A phenylalanine lies amid the largely helical binding site of this target, the prophage PSSB64-02 protein from Pseudomonas (the sequence may cover only one domain). A minibinder of 82 residues meets it with two helices. All structures here are computed, and every statement about binding comes from a prediction of the interface, not from a measurement.

Target sequence: MNSTIPNLKQLAEEAEFQMAAAKDQLEWFSALARAISRDVEHNAGRDVVVLAHLANYLGDTGAPGTESAIEMFGKIARSESAPQNPDMTNRGAHAEGAPQ

Starting binder: KKTKKELKAQIKETEEAKEILEEIIEKITKAAEKLAKDADDDDDDDDEEKIDVLQTWLSYLNANKKQAEAALEVLELQLASA

In the starting model, the binder's Ile24, Trp57, Tyr60 and Leu61 surround that phenylalanine, the target's Phe29. Each trial makes substitutions in the parent sequence, meaning the best binder so far, and is compared with it.

What does E73S do in the binder's second helix?

Prediction: Binding stays about the same. Neither glutamate nor serine keeps a steady contact with the target, so the charge seems to matter little here. Elsewhere, the binder's Lys27 leaves the target's Arg34. The parent sequence stands.

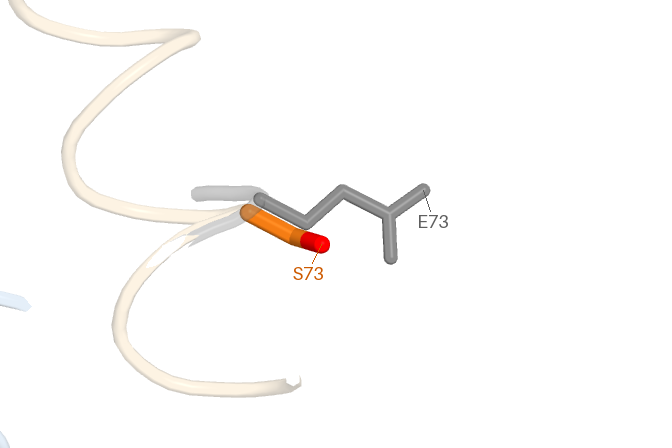
E73S, with no target residue near enough to draw; close-ups show old side chains in gray, new ones in orange and target residues in blue. Dashes in these pictures mark polar contacts in a single prediction; the description keeps to bonds found in a majority of the models.

How does the binder fare with K1E, I24V and Y60N together?

Prediction: There is no appreciable change. Binder position 1, in a loop, stays off the target, and the smaller Val24 still covers the target's Phe29, Ser30 and Ala33. Asn60 gives up tyrosine's hydrogen bond to target Gln25 and its packing on Phe29 and Gly59, only grazing Asn56 and Asp60. New contacts elsewhere may compensate.

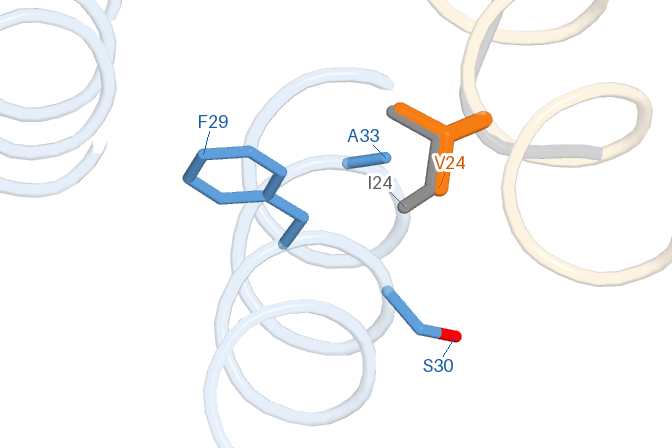
I24V beside the target's Phe29, Ser30 and Ala33.

What follows from combining K1S, T56K and A70L?

Prediction: The trio is predicted to boost binding and becomes the parent sequence. Ser1 remains clear of the target. Where threonine only brushed the target's Asn56, Lys56 lies against it and forms a salt bridge with Asp60. Leu70 reaches a hydrophobic patch that alanine did not, the target's Ile70, Phe73 and Gly74. Both gains are plausible causes, but the pose also shifts and no single substitution can take the credit.

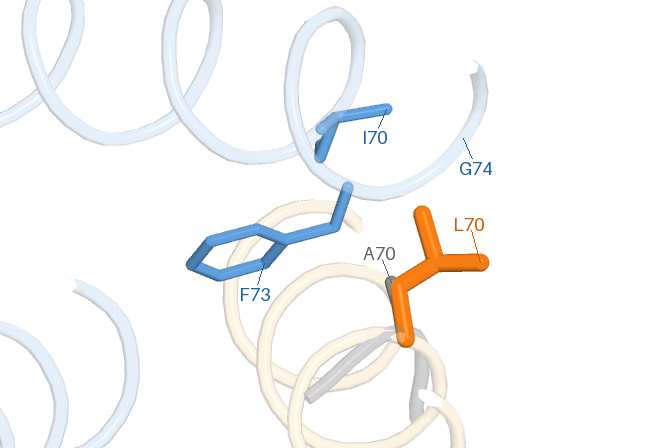
A70L with the target's Ile70, Phe73 and Gly74.

What happens with Q78A, near the end of the second helix?

Prediction: Binding holds level. Glutamine lies along the target's Leu8, Lys9 and Ala12, whereas alanine reaches only Leu8. The extra reach appears dispensable.

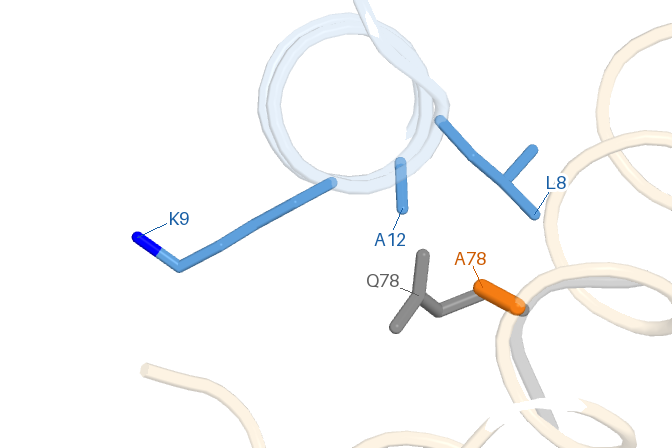
Q78A near the target's Leu8, Lys9 and Ala12.

What is the effect of E73D?

Prediction: It makes little difference. In the current pose the binder's Glu73 touches the target's Ala77. The shorter aspartate loses that peripheral contact at no evident cost.

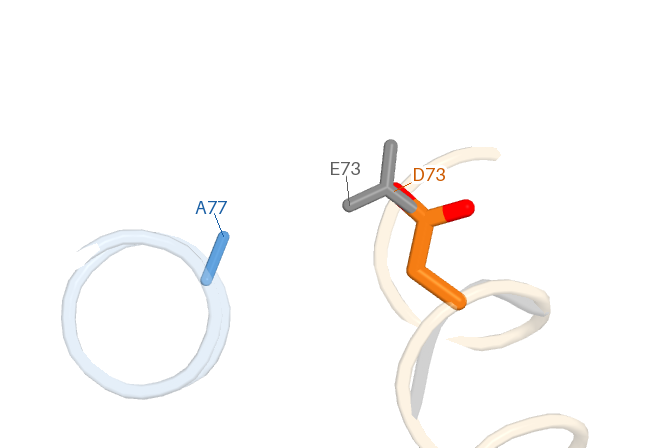
E73D and the target's Ala77.

How does L61F fare in the middle of the second helix?

Prediction: It is predicted to diminish binding sharply. Both side chains meet the target's Phe29, but the binder's Val53 and Lys56 lose their hold on target Asn56, and the salt bridge to Asp60 goes. The larger, rigid ring may crowd this spot and disturb the neighboring stretch of helix.

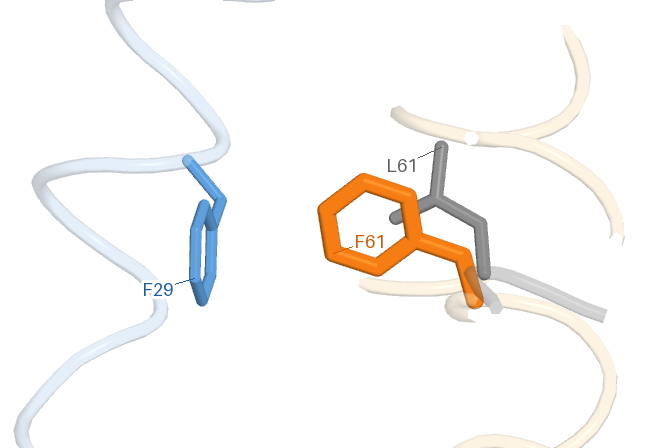
L61F next to the target's Phe29.

What comes of L54Q?

Prediction: Binding is essentially unchanged. Leucine touches the target's Ile36 and Val48, while the polar glutamine keeps only Val48. The contacts do not explain why this loss of hydrophobic packing is tolerated.

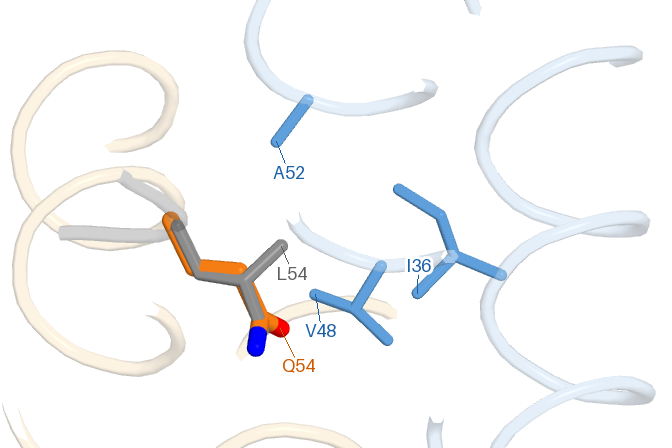
L54Q among the target's Ile36, Val48 and Ala52.

And E49W, early in the second helix?

Prediction: The design neither gains nor loses. Glutamate and tryptophan both rest on the target's Val49, and the large ring finds no additional partner.

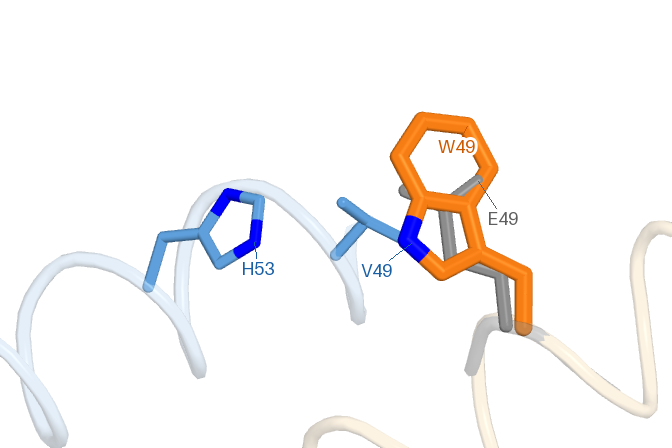
E49W with the target's Val49 and His53.

What do I24T, Q67L and L70N do as a set?

Prediction: Together they are predicted to diminish binding. Thr24 keeps the target's Phe29 but loses Ser30 and Ala33. Leu67 gains packing on target Ile70 and Phe73 but cannot make glutamine's hydrogen bonds to Gln18 and Thr66. Asn70 retains only Phe73 of leucine's patch. Polar side chains at hydrophobic sites and the lost hydrogen bonds could each contribute.

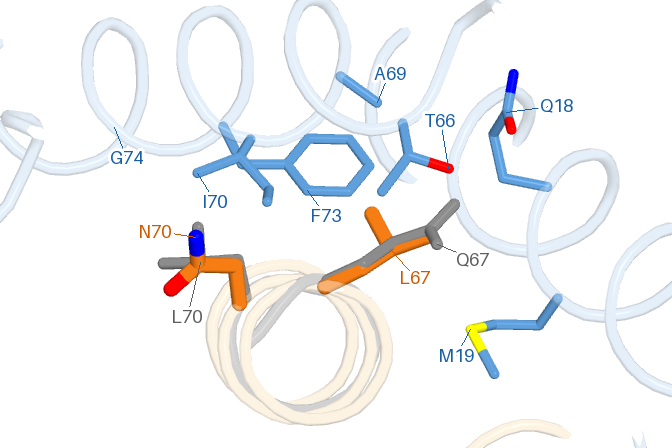
Q67L and L70N with target residues including Gln18, Thr66, Ile70 and Phe73.

What about L21A, I24M and A31R, all in the first helix?

Prediction: A steep drop in binding is expected. In the parent sequence, Leu21 rests on the target's Leu26, Ile24 on Phe29, Ser30 and Ala33, and Ala31 on Val40. The variant cannot be placed reliably, so its contacts are unknown. Lost packing at 21, a changed shape at 24 and a bulky charge at 31 are all possible causes.

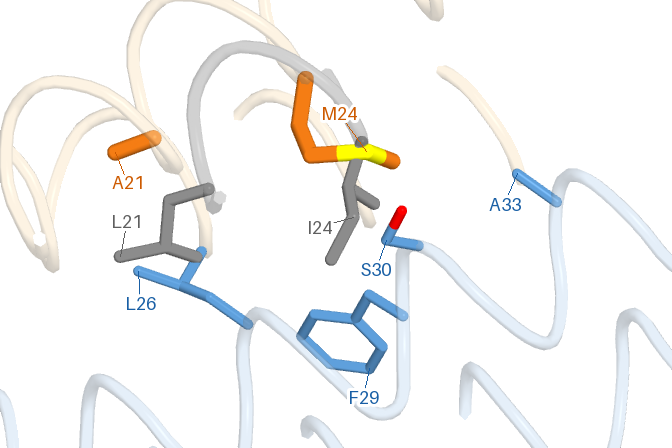
I24M and L21A with the target's Leu26, Phe29, Ser30 and Ala33.

How does binding respond to W57Y?

Prediction: It remains comparable. Tryptophan spans the target's Phe29, Leu32, Ala33, Ile36 and Ala55. Tyrosine keeps Phe29, Ile36 and Ala55 and adds a hydrogen bond to the Phe29 backbone. The salt bridge from binder Lys56 also disappears, suggesting that it is not indispensable.

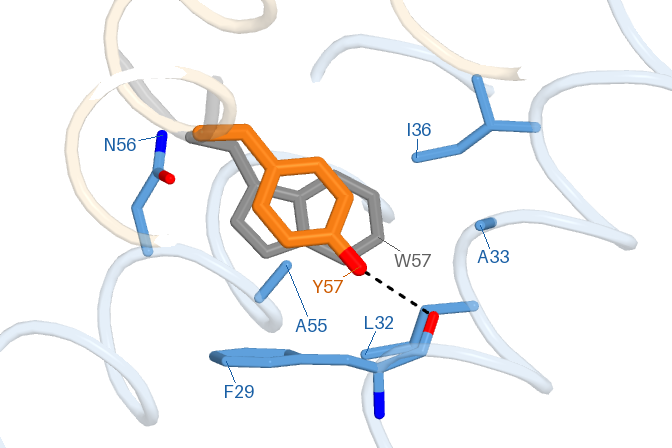
W57Y among target residues including Phe29, Ile36 and Ala55.

What does E73A bring?

Prediction: Binding is much as before. Alanine drops glutamate's contact with the target's Ala77. With serine and aspartate also neutral, binder position 73 seems to contribute little.

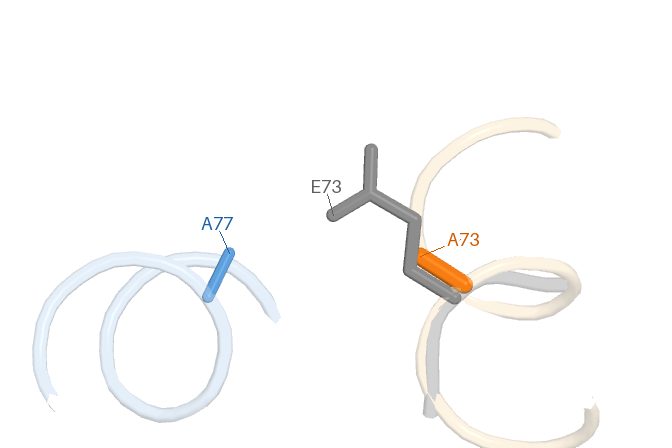
E73A beside the target's Ala77.

Where does W57F leave the design?

Prediction: It is on a par with the parent sequence. Like tyrosine, phenylalanine loses the target's Leu32 and Ala33 but holds Phe29, Ile36 and Ala55. A smaller aromatic ring apparently suffices, even without a hydroxyl.

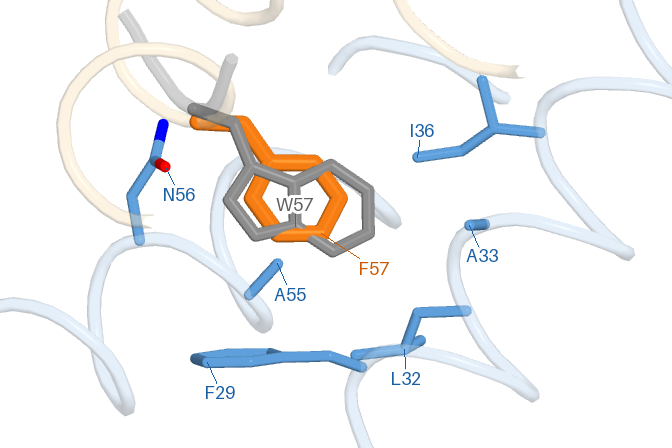
W57F with nearby target residues, including Phe29, Leu32 and Ile36.

What results from L35A, W57M and L70T?

Prediction: These substitutions are predicted to diminish binding greatly. Ala35 no longer reaches the target's Val40. Met57 keeps Ile36 and Ala55 but, unlike each aromatic residue tried there, misses Phe29. Thr70 holds target Phe73 while losing Ile70 and Gly74. Packing thins in separate regions at once, so the blame cannot be assigned to any one.

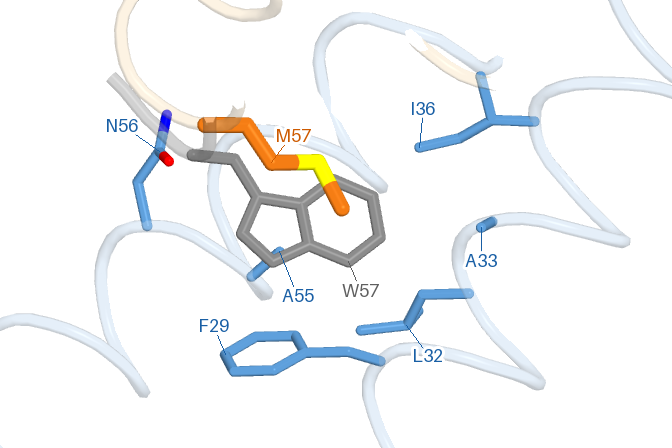
W57M with target residues including Phe29, Ile36 and Ala55.

How do Y60F, A63L and L77Y fare together?

Prediction: The net effect is negligible. Phe60 keeps tyrosine's packing around the target's Phe29 and Gly59 but lacks the hydroxyl that bonded to Gln25 and Thr66. Leu63 settles on target Ile70, which alanine only skimmed, and Tyr77 keeps leucine's contact with Leu8 while adding Glu80. The binder's Gln67 loses its hydrogen bonds, so gains and losses may cancel.

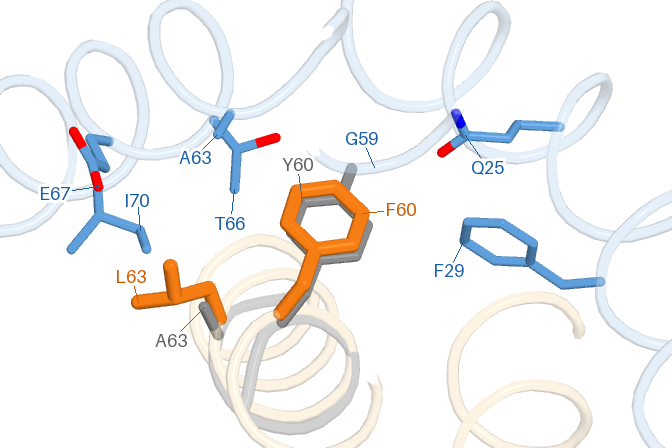
Y60F and A63L with target residues including Gln25, Phe29, Thr66 and Ile70.

What does Y60H do on its own?

Prediction: Histidine is predicted to boost binding, and this variant becomes the parent sequence. It leaves tyrosine's target partners Gln25, Phe29, Gly62, Ala63 and Thr66, stays on Gly59, lies against Asn56 and Asp60, and hydrogen-bonds to Asp60. A compact polar ring probably suits that acidic neighbor. Asparagine, tried earlier with other substitutions, hardly reached it.

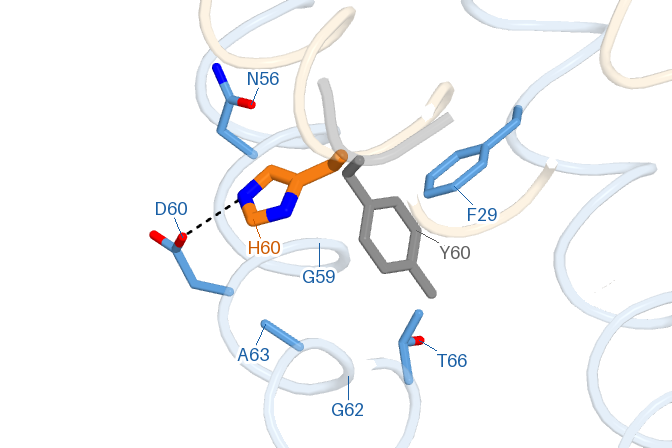
Y60H with target residues including Phe29, Asn56, Gly59 and Asp60.

What is the outcome of Q10E, A17T and K50R?

Prediction: Binding does not move appreciably. Glu10 replaces a hydrogen bond to the target's Glu16 with a nearby like charge, while Thr17 rests on Leu26, which alanine scarcely met. Arg50 keeps lysine's backbone hydrogen bond to target Gly45 and its contact with Val48, but loses Ala44 and Val49. These changes may be minor or may offset each other.

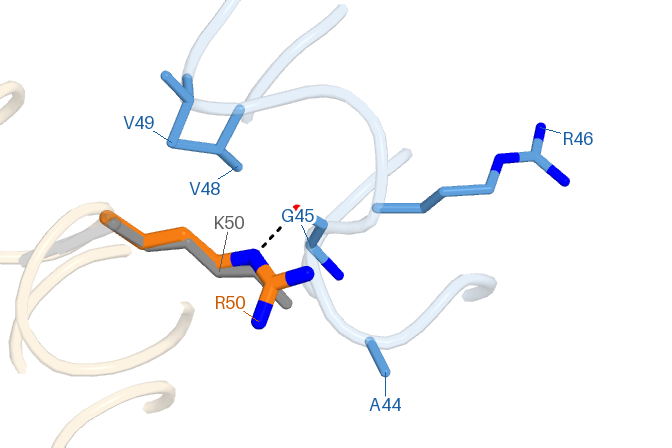
K50R beside the target's stretch from Ala44 to Val49.

What happens with K27Y, I28S and K56L?

Prediction: Modelled binding falls a long way. Tyr27 loses lysine's contact with the target's Ala33, and Ser28 loses isoleucine's packing on Ala33 and Ile36. Leu56 still touches target Asn56 but cannot form a salt bridge with Asp60. The binder's Leu61 also leaves Phe29. Weakened hydrophobic packing is a likely contributor, though no substitution is tested alone.

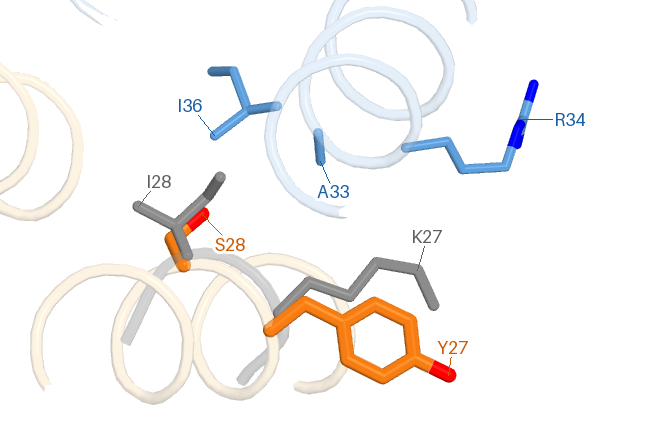
K27Y and I28S with the target's Ala33, Arg34 and Ile36.

What does L77D do near the end of the second helix?

Prediction: Aspartate is predicted to diminish binding. Leucine nestles against the target's Leu8 and Ala77, while aspartate finds no steady partner. The pose shifts, and the salt bridge from binder Lys56 breaks. Since tyrosine was tolerated here alongside other substitutions, this spot seems to prefer a sizeable hydrophobic group to a short, charged one.

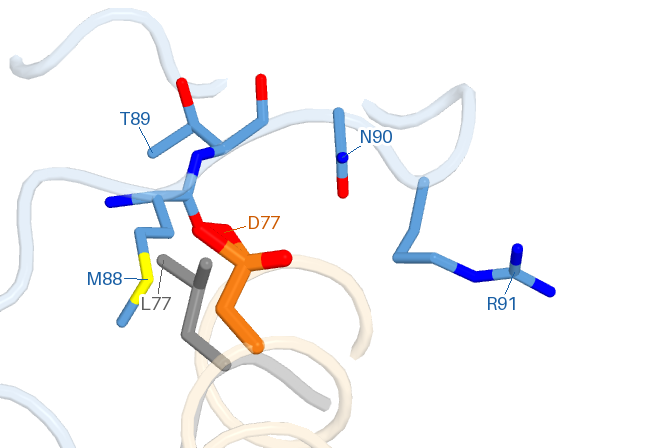
L77D with the target's Met88, Thr89, Asn90 and Arg91.

The best design carries K1S, T56K, A70L and Y60H. It is predicted to bind far better than the starting binder, with a confidently modelled interface.

Final binder: SKTKKELKAQIKETEEAKEILEEIIEKITKAAEKLAKDADDDDDDDDEEKIDVLQKWLSHLNANKKQAELALEVLELQLASA

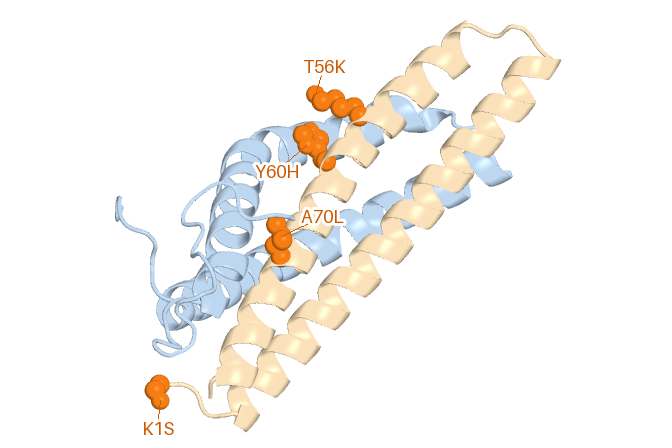
The final complex, with the target in pale blue, the binder in pale orange and the side chains that differ from the start as orange spheres.

The predictions favor a hydrophobic core around the target's Phe29, Ala33 and Ile36. The binder supplies it with an aromatic ring at 57, leucine rather than phenylalanine at 61, and branched nonpolar side chains at 24 and 28. Its Leu21 covers target Leu26, and its Ala31 and Leu35 cover Val40. Further along, the models favor binder Leu70 on the target's Ile70 and Phe73, and a sizeable hydrophobic residue at binder position 77 against Leu8.

Among polar contacts, the clearest predicted gain is binder His60 hydrogen-bonding to the target's Asp60, with binder Lys56 offering a complementary charge nearby. Binder positions 49, 54, 73 and 78 tolerate the substitutions tried but gain nothing from them. The predictions argue directly against Phe61 and Asp77 in the binder. They also argue against making several of its packing residues smaller or more polar, although that evidence comes from combined substitutions.